# Antibody Fv mutations against a Colletotrichum Ecp2-like protein

The target was an Ecp2 effector protein-like domain-containing protein from Colletotrichum higginsianum.

Target sequence, possibly a single domain: MEPLWFPDGRAKDECGSSSFIKDTGPNAPTTGRCRVLMEWAKANNGFFKTYNHHHANGRATWLLKTHPSGKNACAFWIKHDATIGYIGNTDVADLIRDSLKRFEMNFSGAWRVRARGETTCNGYAPGRHKASFTWWVDNE

Starting Fv, numbered sequentially along each chain: VH: EVQLQESGAELVRPGTSVKMSCKAAGYTFASRLTGWVKQRPGHGLEWIGDILPAYSDTNYNEKFKGKATLTADTSSSTAYMQLSSLTSEDSALYYCARAFSLFQHFYDYWGQGTLVTVSA VL: DIVMTQSPASLSASVGETVTITCRASENINKYLTWYQQKQGKSPQLLVYNAANLFEGVPSRFSGSGSGTQFSLKINSLQPEDFGSYYCQHVRGELLTFGTGTKLEIK

Modelled complex:
């Protein structure tokens, strides 16, 4: 299922500070593929409107991914605990950039990265307008 | 083949309500935005709102909040718009349209329009 | 709210002429502008998206350009089927806005 994206004339920043946890290994996506996603997010102003993980049968969903699929393919994944969560283009770009900067490693001549973290973003649920996101830079 | 079939013309009295339909075929109705557009002579096209049927998630132009109510029935692949408290300003042609994708919200397929005439 | 103003509001031209119509946004909308054609008595049809990308099946005599607040639709060598109304559209966040419209009539 394709993610719901809304373009805007202005860059969108919906989230606060994030934690970062390294998970880079020999089967992680290549940094080149992940950089494609980062560059898309930098070049395309707007935000993703996302529904909580209960609508995804408790699973994370991808917001951006490279083609073709496979070991080297990179995707940006999320889940959150609100009814609706918003994550902006600058949030996605910054999370991928910082994952690359902090956690890239070389495995047999291929640079790879895998990461996850948690951040609080704008959203909607009964009694609040924030969403607690978990995000990943991971294979597709 | 993608098709959007709107319900027939309506002749109605002021102060009443009308509910029109837009039946979709040839695509996954539940996972695409369906938009509604008003056209009066001399006023061009006006966006009313849209709905994502899978989540019953609606967005409205502020001008039409309280006037229009958007719903959908995923089992019949049909979108609905109800207009309430009708006045002569509501006499118009009303289109439904499909957004191209969840990433790009321009309308690539349009219904034929439902003509609403509000007459005393 | 973003206001989308088209000019001219109406235009007369002959078959074979080249015409340009414009759309002005009240704020910077980057490249996120769409053009539609509506022939008399028909539903609107998509022509151009993201300012300059021709939709599948649209003749190459149509071209779109612009970014920011100023956008144009150019029609080279008008054909009889090109007469009708033209609308621009922008999406900002979860809201859509149509332009004021341009009616293109045969001279």
């Amino acid at each position: 299922m394709e993610p719901l994206w809304f373009p805007d004339g202005r860059a969108k920043d919906e989230c606060g500070s994030s934690s970062f946890i390294k998970d880079t290994g020999p089967n992680a996506p290549t940094t080149g593929r992940c950089r494609v996603l980062m560059e898309w997010a930098k070049a395309n102003n707007g935000f993703f409107k996302t529904y909580n993980h209960h609508h995804a049968n408790g699973r994370a969903t991808w917001l951006l991914k490279t083609h073709p699929s496979g070991k080297n393919a990179c995707a940006f994944w999320i889940k959150h605990d609100a009814t609706i969560g918003y994550i902006g283009n600058t949030d996605v770009a910054d999370l991928i950039r910082d994952s690359l900067k902090r956690f890239e490693m070389n495995f047999s001549g291929a640079w790879r990265v895998r990461a996850r973290g948690e951040t609080t973003c704008n959203g909607y649920a009964p009694g609040r307008h924030k969403a607690s996101f978990t995000w990943w830079v991971d294979n597709e | 083949e993608v098709q959007l079939q709107e319900s027939g013309a309506e002749l109605v009295r002021p102060g009443t309500s009308v509910k029109m339909s837009c039946k979709a075929a040839g695509y996954t109705f539940a996972s695409r935005l369906t938009g509604w557009v008003k056209q009066r002579p001399g006023h061009g096209l006006e966006w009313i709102g849209d709905i994502l049927p899978a989540y019953s998630d609606t967005n409205y132009n502020e001008k039409f909040k309280g006037k229009a109510t958007l719903t959908a029935d995923t089992s019949s692949s049909t979108a609905y718009m109800q207009l309430s408290s009708l006045t002569s300003e509501d006499s118009a042609l009303y289109y439904c349209a499909r957004a191209f994708s969840l990433f790009q919200h321009f309308y690539d397929y349009w219904g034929q329009g439902t003509l609403v005439t509000v007459s005393a | 709210d973003i206001v989308m103003t088209q000019s001219p509001a109406s235009l007369s031209a002959s078959v074979g002429e080249t015409v340009t119509i414009t759309c002005r946004a009240s704020e910077n909308i980057n490249k996120y502008l769409t053009w539609y054609q509506q022939k008399q008595g028909k539903s609107p049809q998509l022509l151009v998206y993201n300012a300059a990308n021709l939709f599948e099946g649209v003749p190459s005599r149509f071209s779109g350009s612009g970014s920011g607040t100023q956008f144009s639709l150019k029609i080279n060598s008008l054909q009889p089927e090109d007469f009708g109304s033209y609308y621009c559209q922008h999406v900002r966040g979860e809201l859509l806005t149509f332009g004021t419209g341009t009616k293109l009539e045969i001279k």

All structures and binding effects here were computed rather than measured.

## Trial 1: heavy-chain S31D and L102S

For heavy-chain S31D and L102S together, the predicted binding verdict was favorable. In CDR-H1, D31 settled against target M1, which serine had only grazed. In CDR-H3, L102 had rested on target E2, P3 and L4. Serine kept the L4 contact and a backbone hydrogen bond with target W5, while adding hydrogen bonds to E2 and the P3 backbone. A polar group probably suited this stretch, although neither mutation was tested alone. Both were kept.

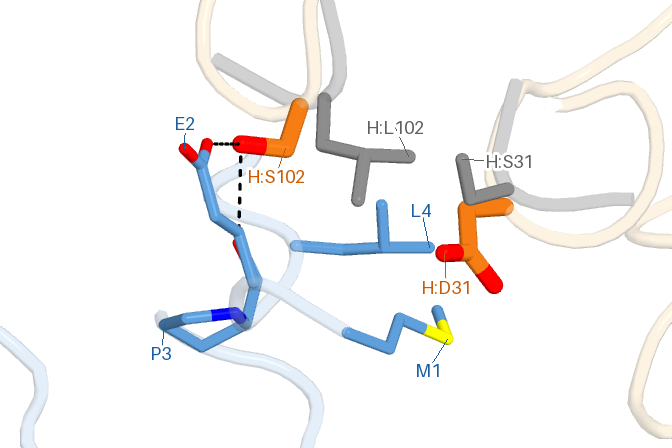
Heavy-chain S31D and L102S beside target M1, E2, P3 and L4, with old side chains gray, new ones orange and target residues blue. The close-ups each come from a single predicted structure, whose polar contacts are dashed; the description keeps to bonds found in a majority of the models.

## Trial 2: light-chain R92E

Light-chain R92E appeared to compromise predicted binding severely. The CDR-L3 arginine had lain against target D8, and the variant could not be placed reliably on the target. Repulsion between glutamate and D8 was a plausible cause. R92 stayed.

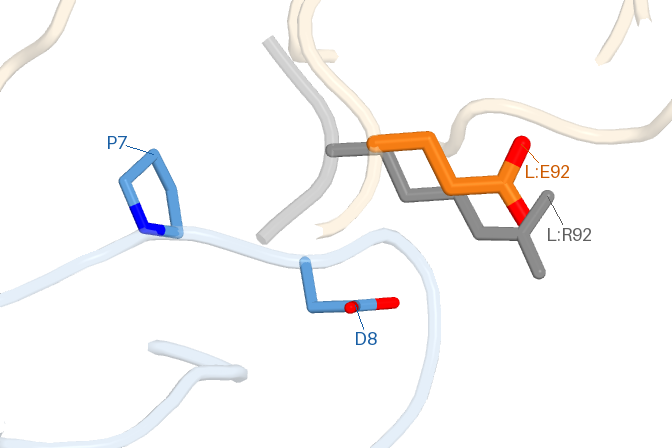
Light-chain R92E, overlaid on the earlier design's pose, near target P7 and D8.

## Trial 3: light-chain V91N

With light-chain V91N applied, modelled binding was enhanced. The CDR-L3 valine had packed against target P7, whereas the more polar asparagine only brushed it, and heavy-chain L52 lost contact with target L4. These changes did not explain the gain. N91 joined the best design so far.

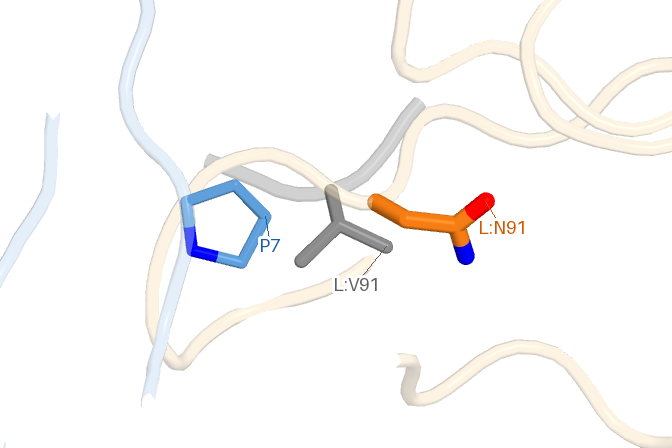
Light-chain V91N beside target P7.

## Trial 4: heavy-chain L33Y and Y55F

With heavy-chain L33Y and Y55F, the predicted grip on the target loosened. Position 33 in CDR-H1 touched target F6 either way. In CDR-H2, Y55 had contacted target M1, Y51, H53 and H54, hydrogen bonding to H54. Phenylalanine, lacking the hydroxyl, kept M1 and Y51 but traded the others for target H55. Heavy-chain S102 also lost its hydrogen bond to target E2. The missing bonds may have mattered, but the mutations' effects could not be separated. Both were dropped.

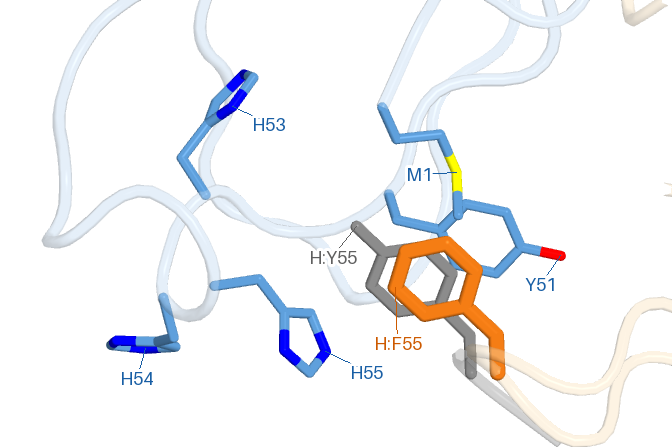
Heavy-chain Y55F with target M1, Y51, H53, H54 and H55.

## Trial 5: heavy-chain F103Y and light-chain Y32T

Introducing heavy-chain F103Y and light-chain Y32T lowered predicted binding. F103 in CDR-H3 had nestled among target P3, W5, W40 and F48. Tyrosine hydrogen bonded to the target L63 backbone but gave up P3 and W40, perhaps a poor exchange in so hydrophobic a site. In CDR-L1, threonine retained tyrosine's contact with target P7, while light-chain R92 lost a salt bridge to target D8. Either mutation could have been responsible, and neither was kept.

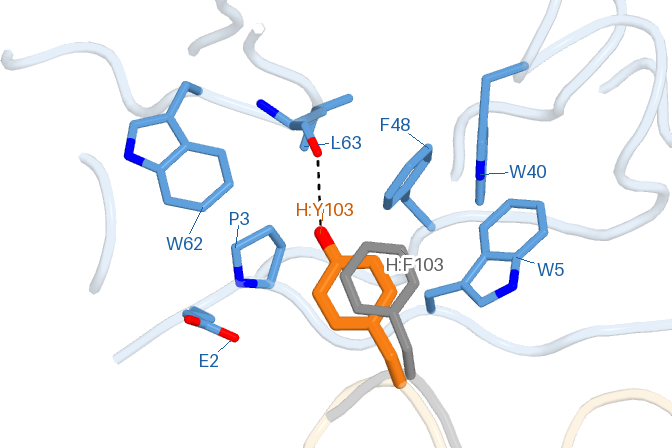
Heavy-chain F103Y among target E2, P3, W5, W40, F48, W62 and L63.

## Trial 6: heavy-chain N59E

Heavy-chain N59E against this target was computed to be unfavorable. The CDR-H2 asparagine had only skimmed target K49, and glutamate made no lasting contact despite its complementary charge. Light-chain R92 also lost its packing and salt bridge with target D8, suggesting an indirect cost. N59 stayed.

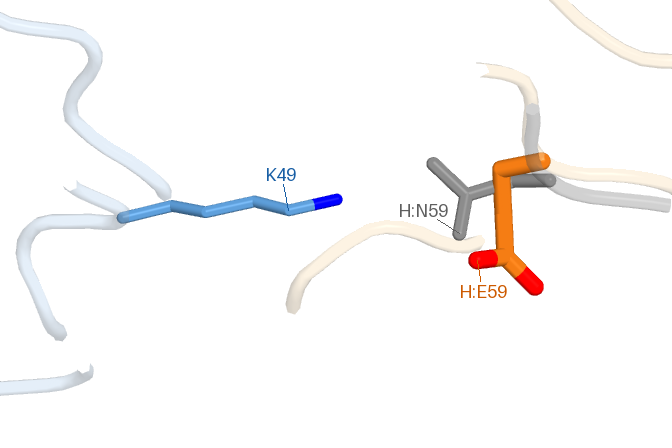
Heavy-chain N59E near target K49.

## Trial 7: heavy-chain S102W and light-chain R92K

For heavy-chain S102W with light-chain R92K, the predicted verdict was strongly unfavorable. S102 had hydrogen bonded along target E2, P3 and W5, and R92 had touched target D8 and G9, forming a salt bridge with D8. The variant had no dependable binding pose. Tryptophan may have crowded the target backbone, or lysine may have lacked arginine's reach and hydrogen-bonding geometry despite keeping its charge. Both were discarded.

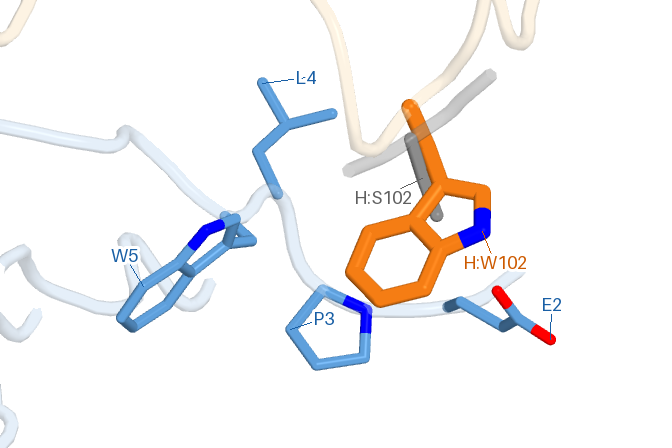
Heavy-chain S102W beside target E2, P3, L4 and W5.

## Trial 8: heavy-chain Y55R and light-chain E94V

Heavy-chain Y55R with light-chain E94V appeared to weaken modelled binding greatly. The pair removed the ring lying against target M1, Y51, H53 and H54, along with the CDR-L3 glutamate that touched target F6 and F47 and formed a salt bridge with K49. No credible complex emerged. Losing either the aromatic packing or the charge pair could have accounted for this. Neither mutation was retained.

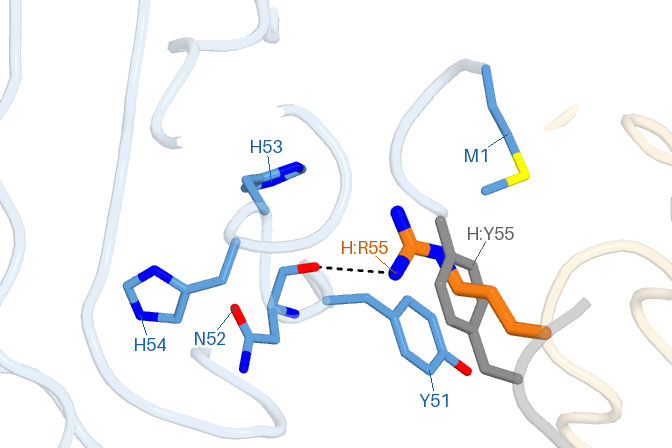
Heavy-chain Y55R near target M1, Y51, N52, H53 and H54.

## Trial 9: heavy-chain D57F

With heavy-chain D57F applied, predicted binding was sharply reduced. The CDR-H2 aspartate had formed a salt bridge with target K49 and a hydrogen bond to target Y51. Phenylalanine still lay against Y51 but could make neither bond, which probably explained the drop. Heavy-chain L33 and L52 also lost contact with target F6 and Y51, respectively. D57 stayed.

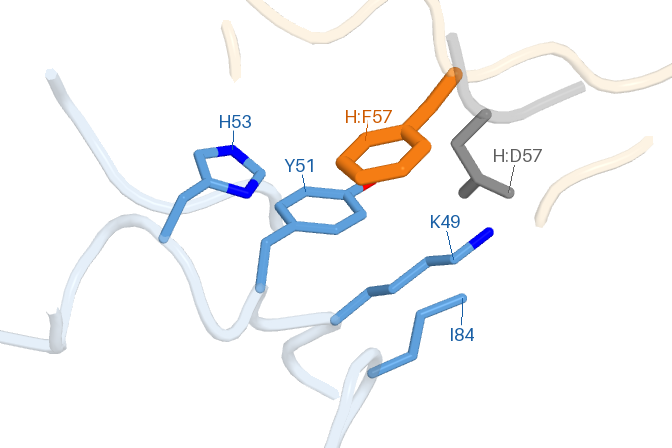
Heavy-chain D57F with target K49, Y51, H53 and I84.

## Trial 10: heavy-chain F103I

The computed grip of the heavy-chain F103I variant loosened. Where phenylalanine had spanned target P3, W5, W40 and F48, isoleucine reached only W5. Hydrophobicity alone seemed insufficient, with the site apparently needing a broad, flat ring. F103 was retained.

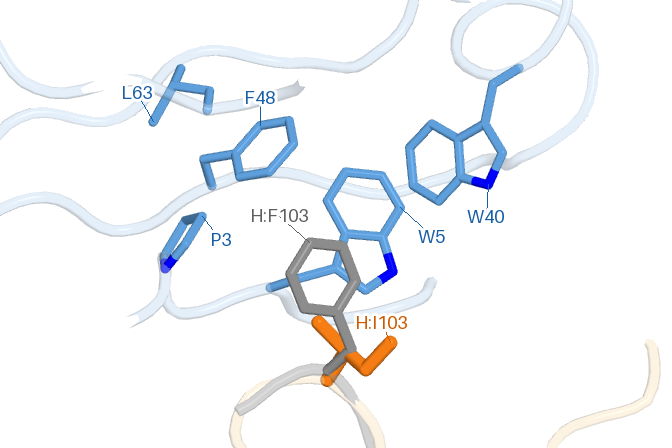
Heavy-chain F103I among target P3, W5, W40, F48 and L63.

## Trial 11: light-chain G93L

Introducing light-chain G93L lowered predicted binding substantially. The CDR-L3 glycine had made a backbone-to-backbone hydrogen bond with target P7. Leucine lost it and only grazed target D8, K12 and F47, while heavy-chain L33 and F103 came away from target F6 and P3, respectively. A bulky side chain probably prevented the close approach, or the loop shape, that glycine allowed. G93 stayed.

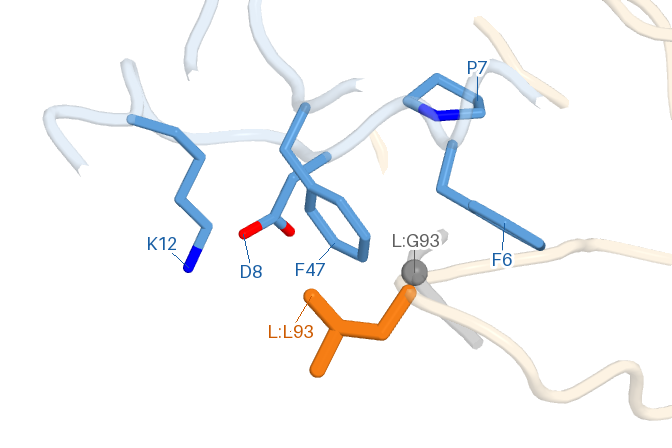
Light-chain G93L near target F6, P7, D8, K12 and F47.

## Trial 12: light-chain E94R

Light-chain E94R against this target was modelled as highly unfavorable. Glutamate had rested on target F6 and F47 and paired with K49, whereas the arginine variant found no convincing pose. The reversal presumably turned attraction to K49 into repulsion. This fitted trial 8, which had also removed the acid. E94 was retained.

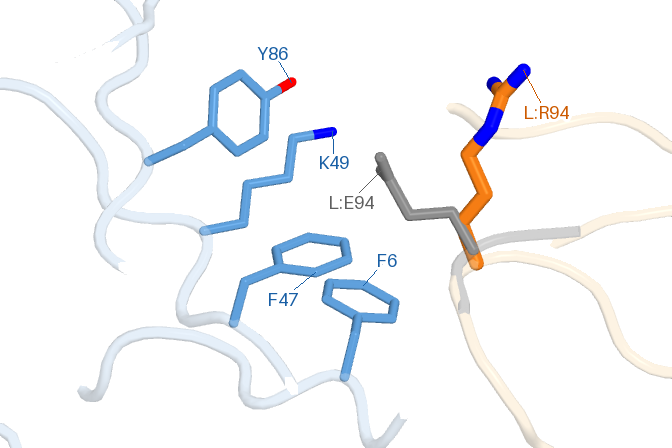
Light-chain E94R with target F6, F47, K49 and Y86.

## Trial 13: light-chain Y32M

For light-chain Y32M, the predicted binding verdict was unfavorable. Methionine kept the contact with target P7 and added D8. Heavy-chain Y55 gained a hydrogen bond to target H53, while heavy-chain L33 lost target F6. These shifts gave no clear explanation, though an aromatic ring may fit against proline better than either methionine or the earlier threonine. Y32 stayed.

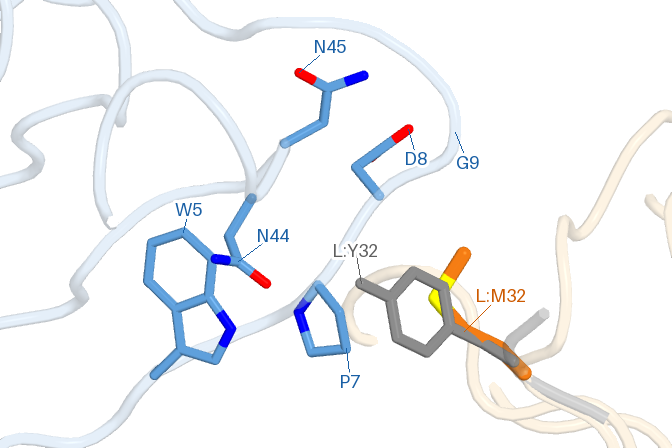
Light-chain Y32M near target W5, P7, D8, G9, N44 and N45.

## Trial 14: heavy-chain S102N

Heavy-chain S102N appeared to boost predicted binding. Asparagine preserved the contact with target L4 and the backbone bond with W5. In place of serine's hydrogen bonds to E2 and the P3 backbone, it bonded to the E2 backbone and packed against that residue. The amide may have combined polarity with a snugger fit, without tryptophan's bulk. N102 entered the best design so far.

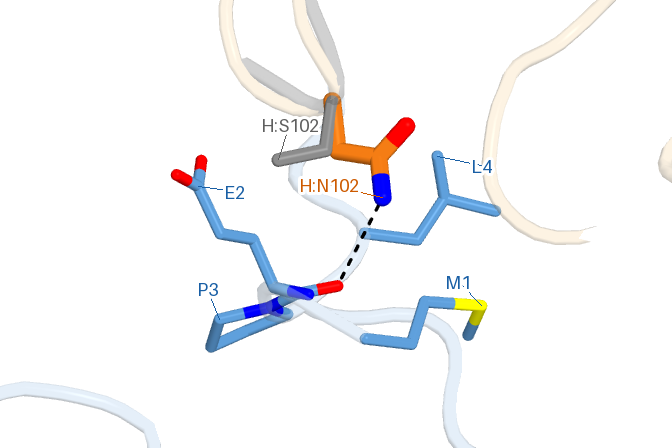
Heavy-chain S102N beside target M1, E2, P3 and L4.

## Trial 15: heavy-chain D57I

With heavy-chain D57I applied, predicted binding was greatly reduced. Like phenylalanine, isoleucine touched target Y51 but lost the hydrogen bond to it and the K49 salt bridge. Heavy-chain L52 and Y55 also left Y51, and new contacts from heavy-chain N102 and F103 to target E2 evidently did not compensate. Both replacements pointed to a need for the carboxylate, and D57 stayed.

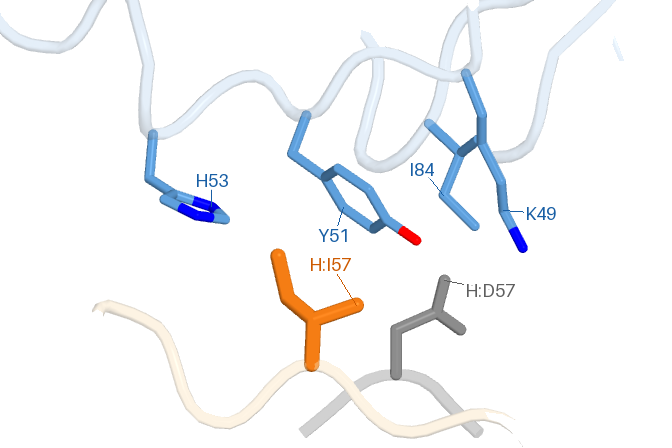
Heavy-chain D57I with target K49, Y51, H53 and I84.

## The final design

The best design overall came from trial 14 and carried heavy-chain S31D and L102N with light-chain V91N. Its predicted binding was far better than the starting design's, and its interface was modelled with confidence.

Final sequence: VH: EVQLQESGAELVRPGTSVKMSCKAAGYTFADRLTGWVKQRPGHGLEWIGDILPAYSDTNYNEKFKGKATLTADTSSSTAYMQLSSLTSEDSALYYCARAFSNFQHFYDYWGQGTLVTVSA VL: DIVMTQSPASLSASVGETVTITCRASENINKYLTWYQQKQGKSPQLLVYNAANLFEGVPSRFSGSGSGTQFSLKINSLQPEDFGSYYCQHNRGELLTFGTGTKLEIK

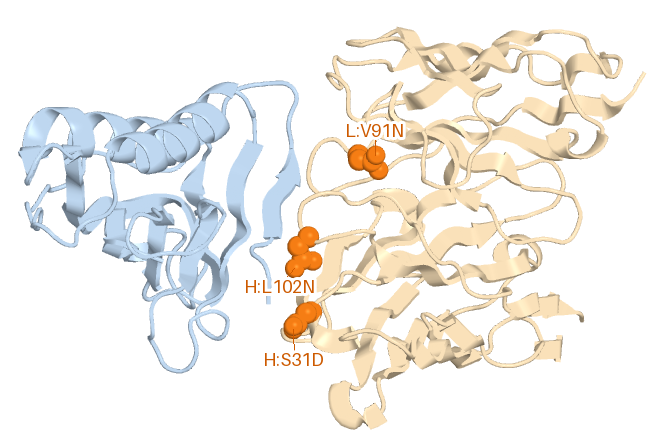
The final complex, with the target pale blue, the binder pale orange and side chains that differ from the start as orange spheres.

## What the predictions favored

Along the target's N-terminal stretch, the predictions favored a compact polar residue at heavy-chain 102, with asparagine the best tried, and phenylalanine at heavy-chain 103 against target P3, W5, W40 and F48. Heavy-chain N102 and H105 both hydrogen bonded to the target W5 backbone. Heavy-chain D31 rested on target M1, though its own contribution was never isolated.

Around target K49, they favored acids at heavy-chain 57 and light-chain 94, with heavy-chain L52 and Y55 covering neighboring target Y51. At target P7 and D8, the preferred light-chain residues were tyrosine at 32, arginine at 92 and glycine at 93, plus asparagine at 91 for reasons that remained unclear.

The largest predicted losses argued against hydrophobic replacements for heavy-chain D57, charge reversal at light-chain 92 or 94, and bulk at light-chain 93. Heavy-chain W102 and R55 were also suspect, but appeared only in double mutants. Milder losses argued against an extra acid at heavy-chain 59 and against removing the rings at heavy-chain 103 or light-chain 32.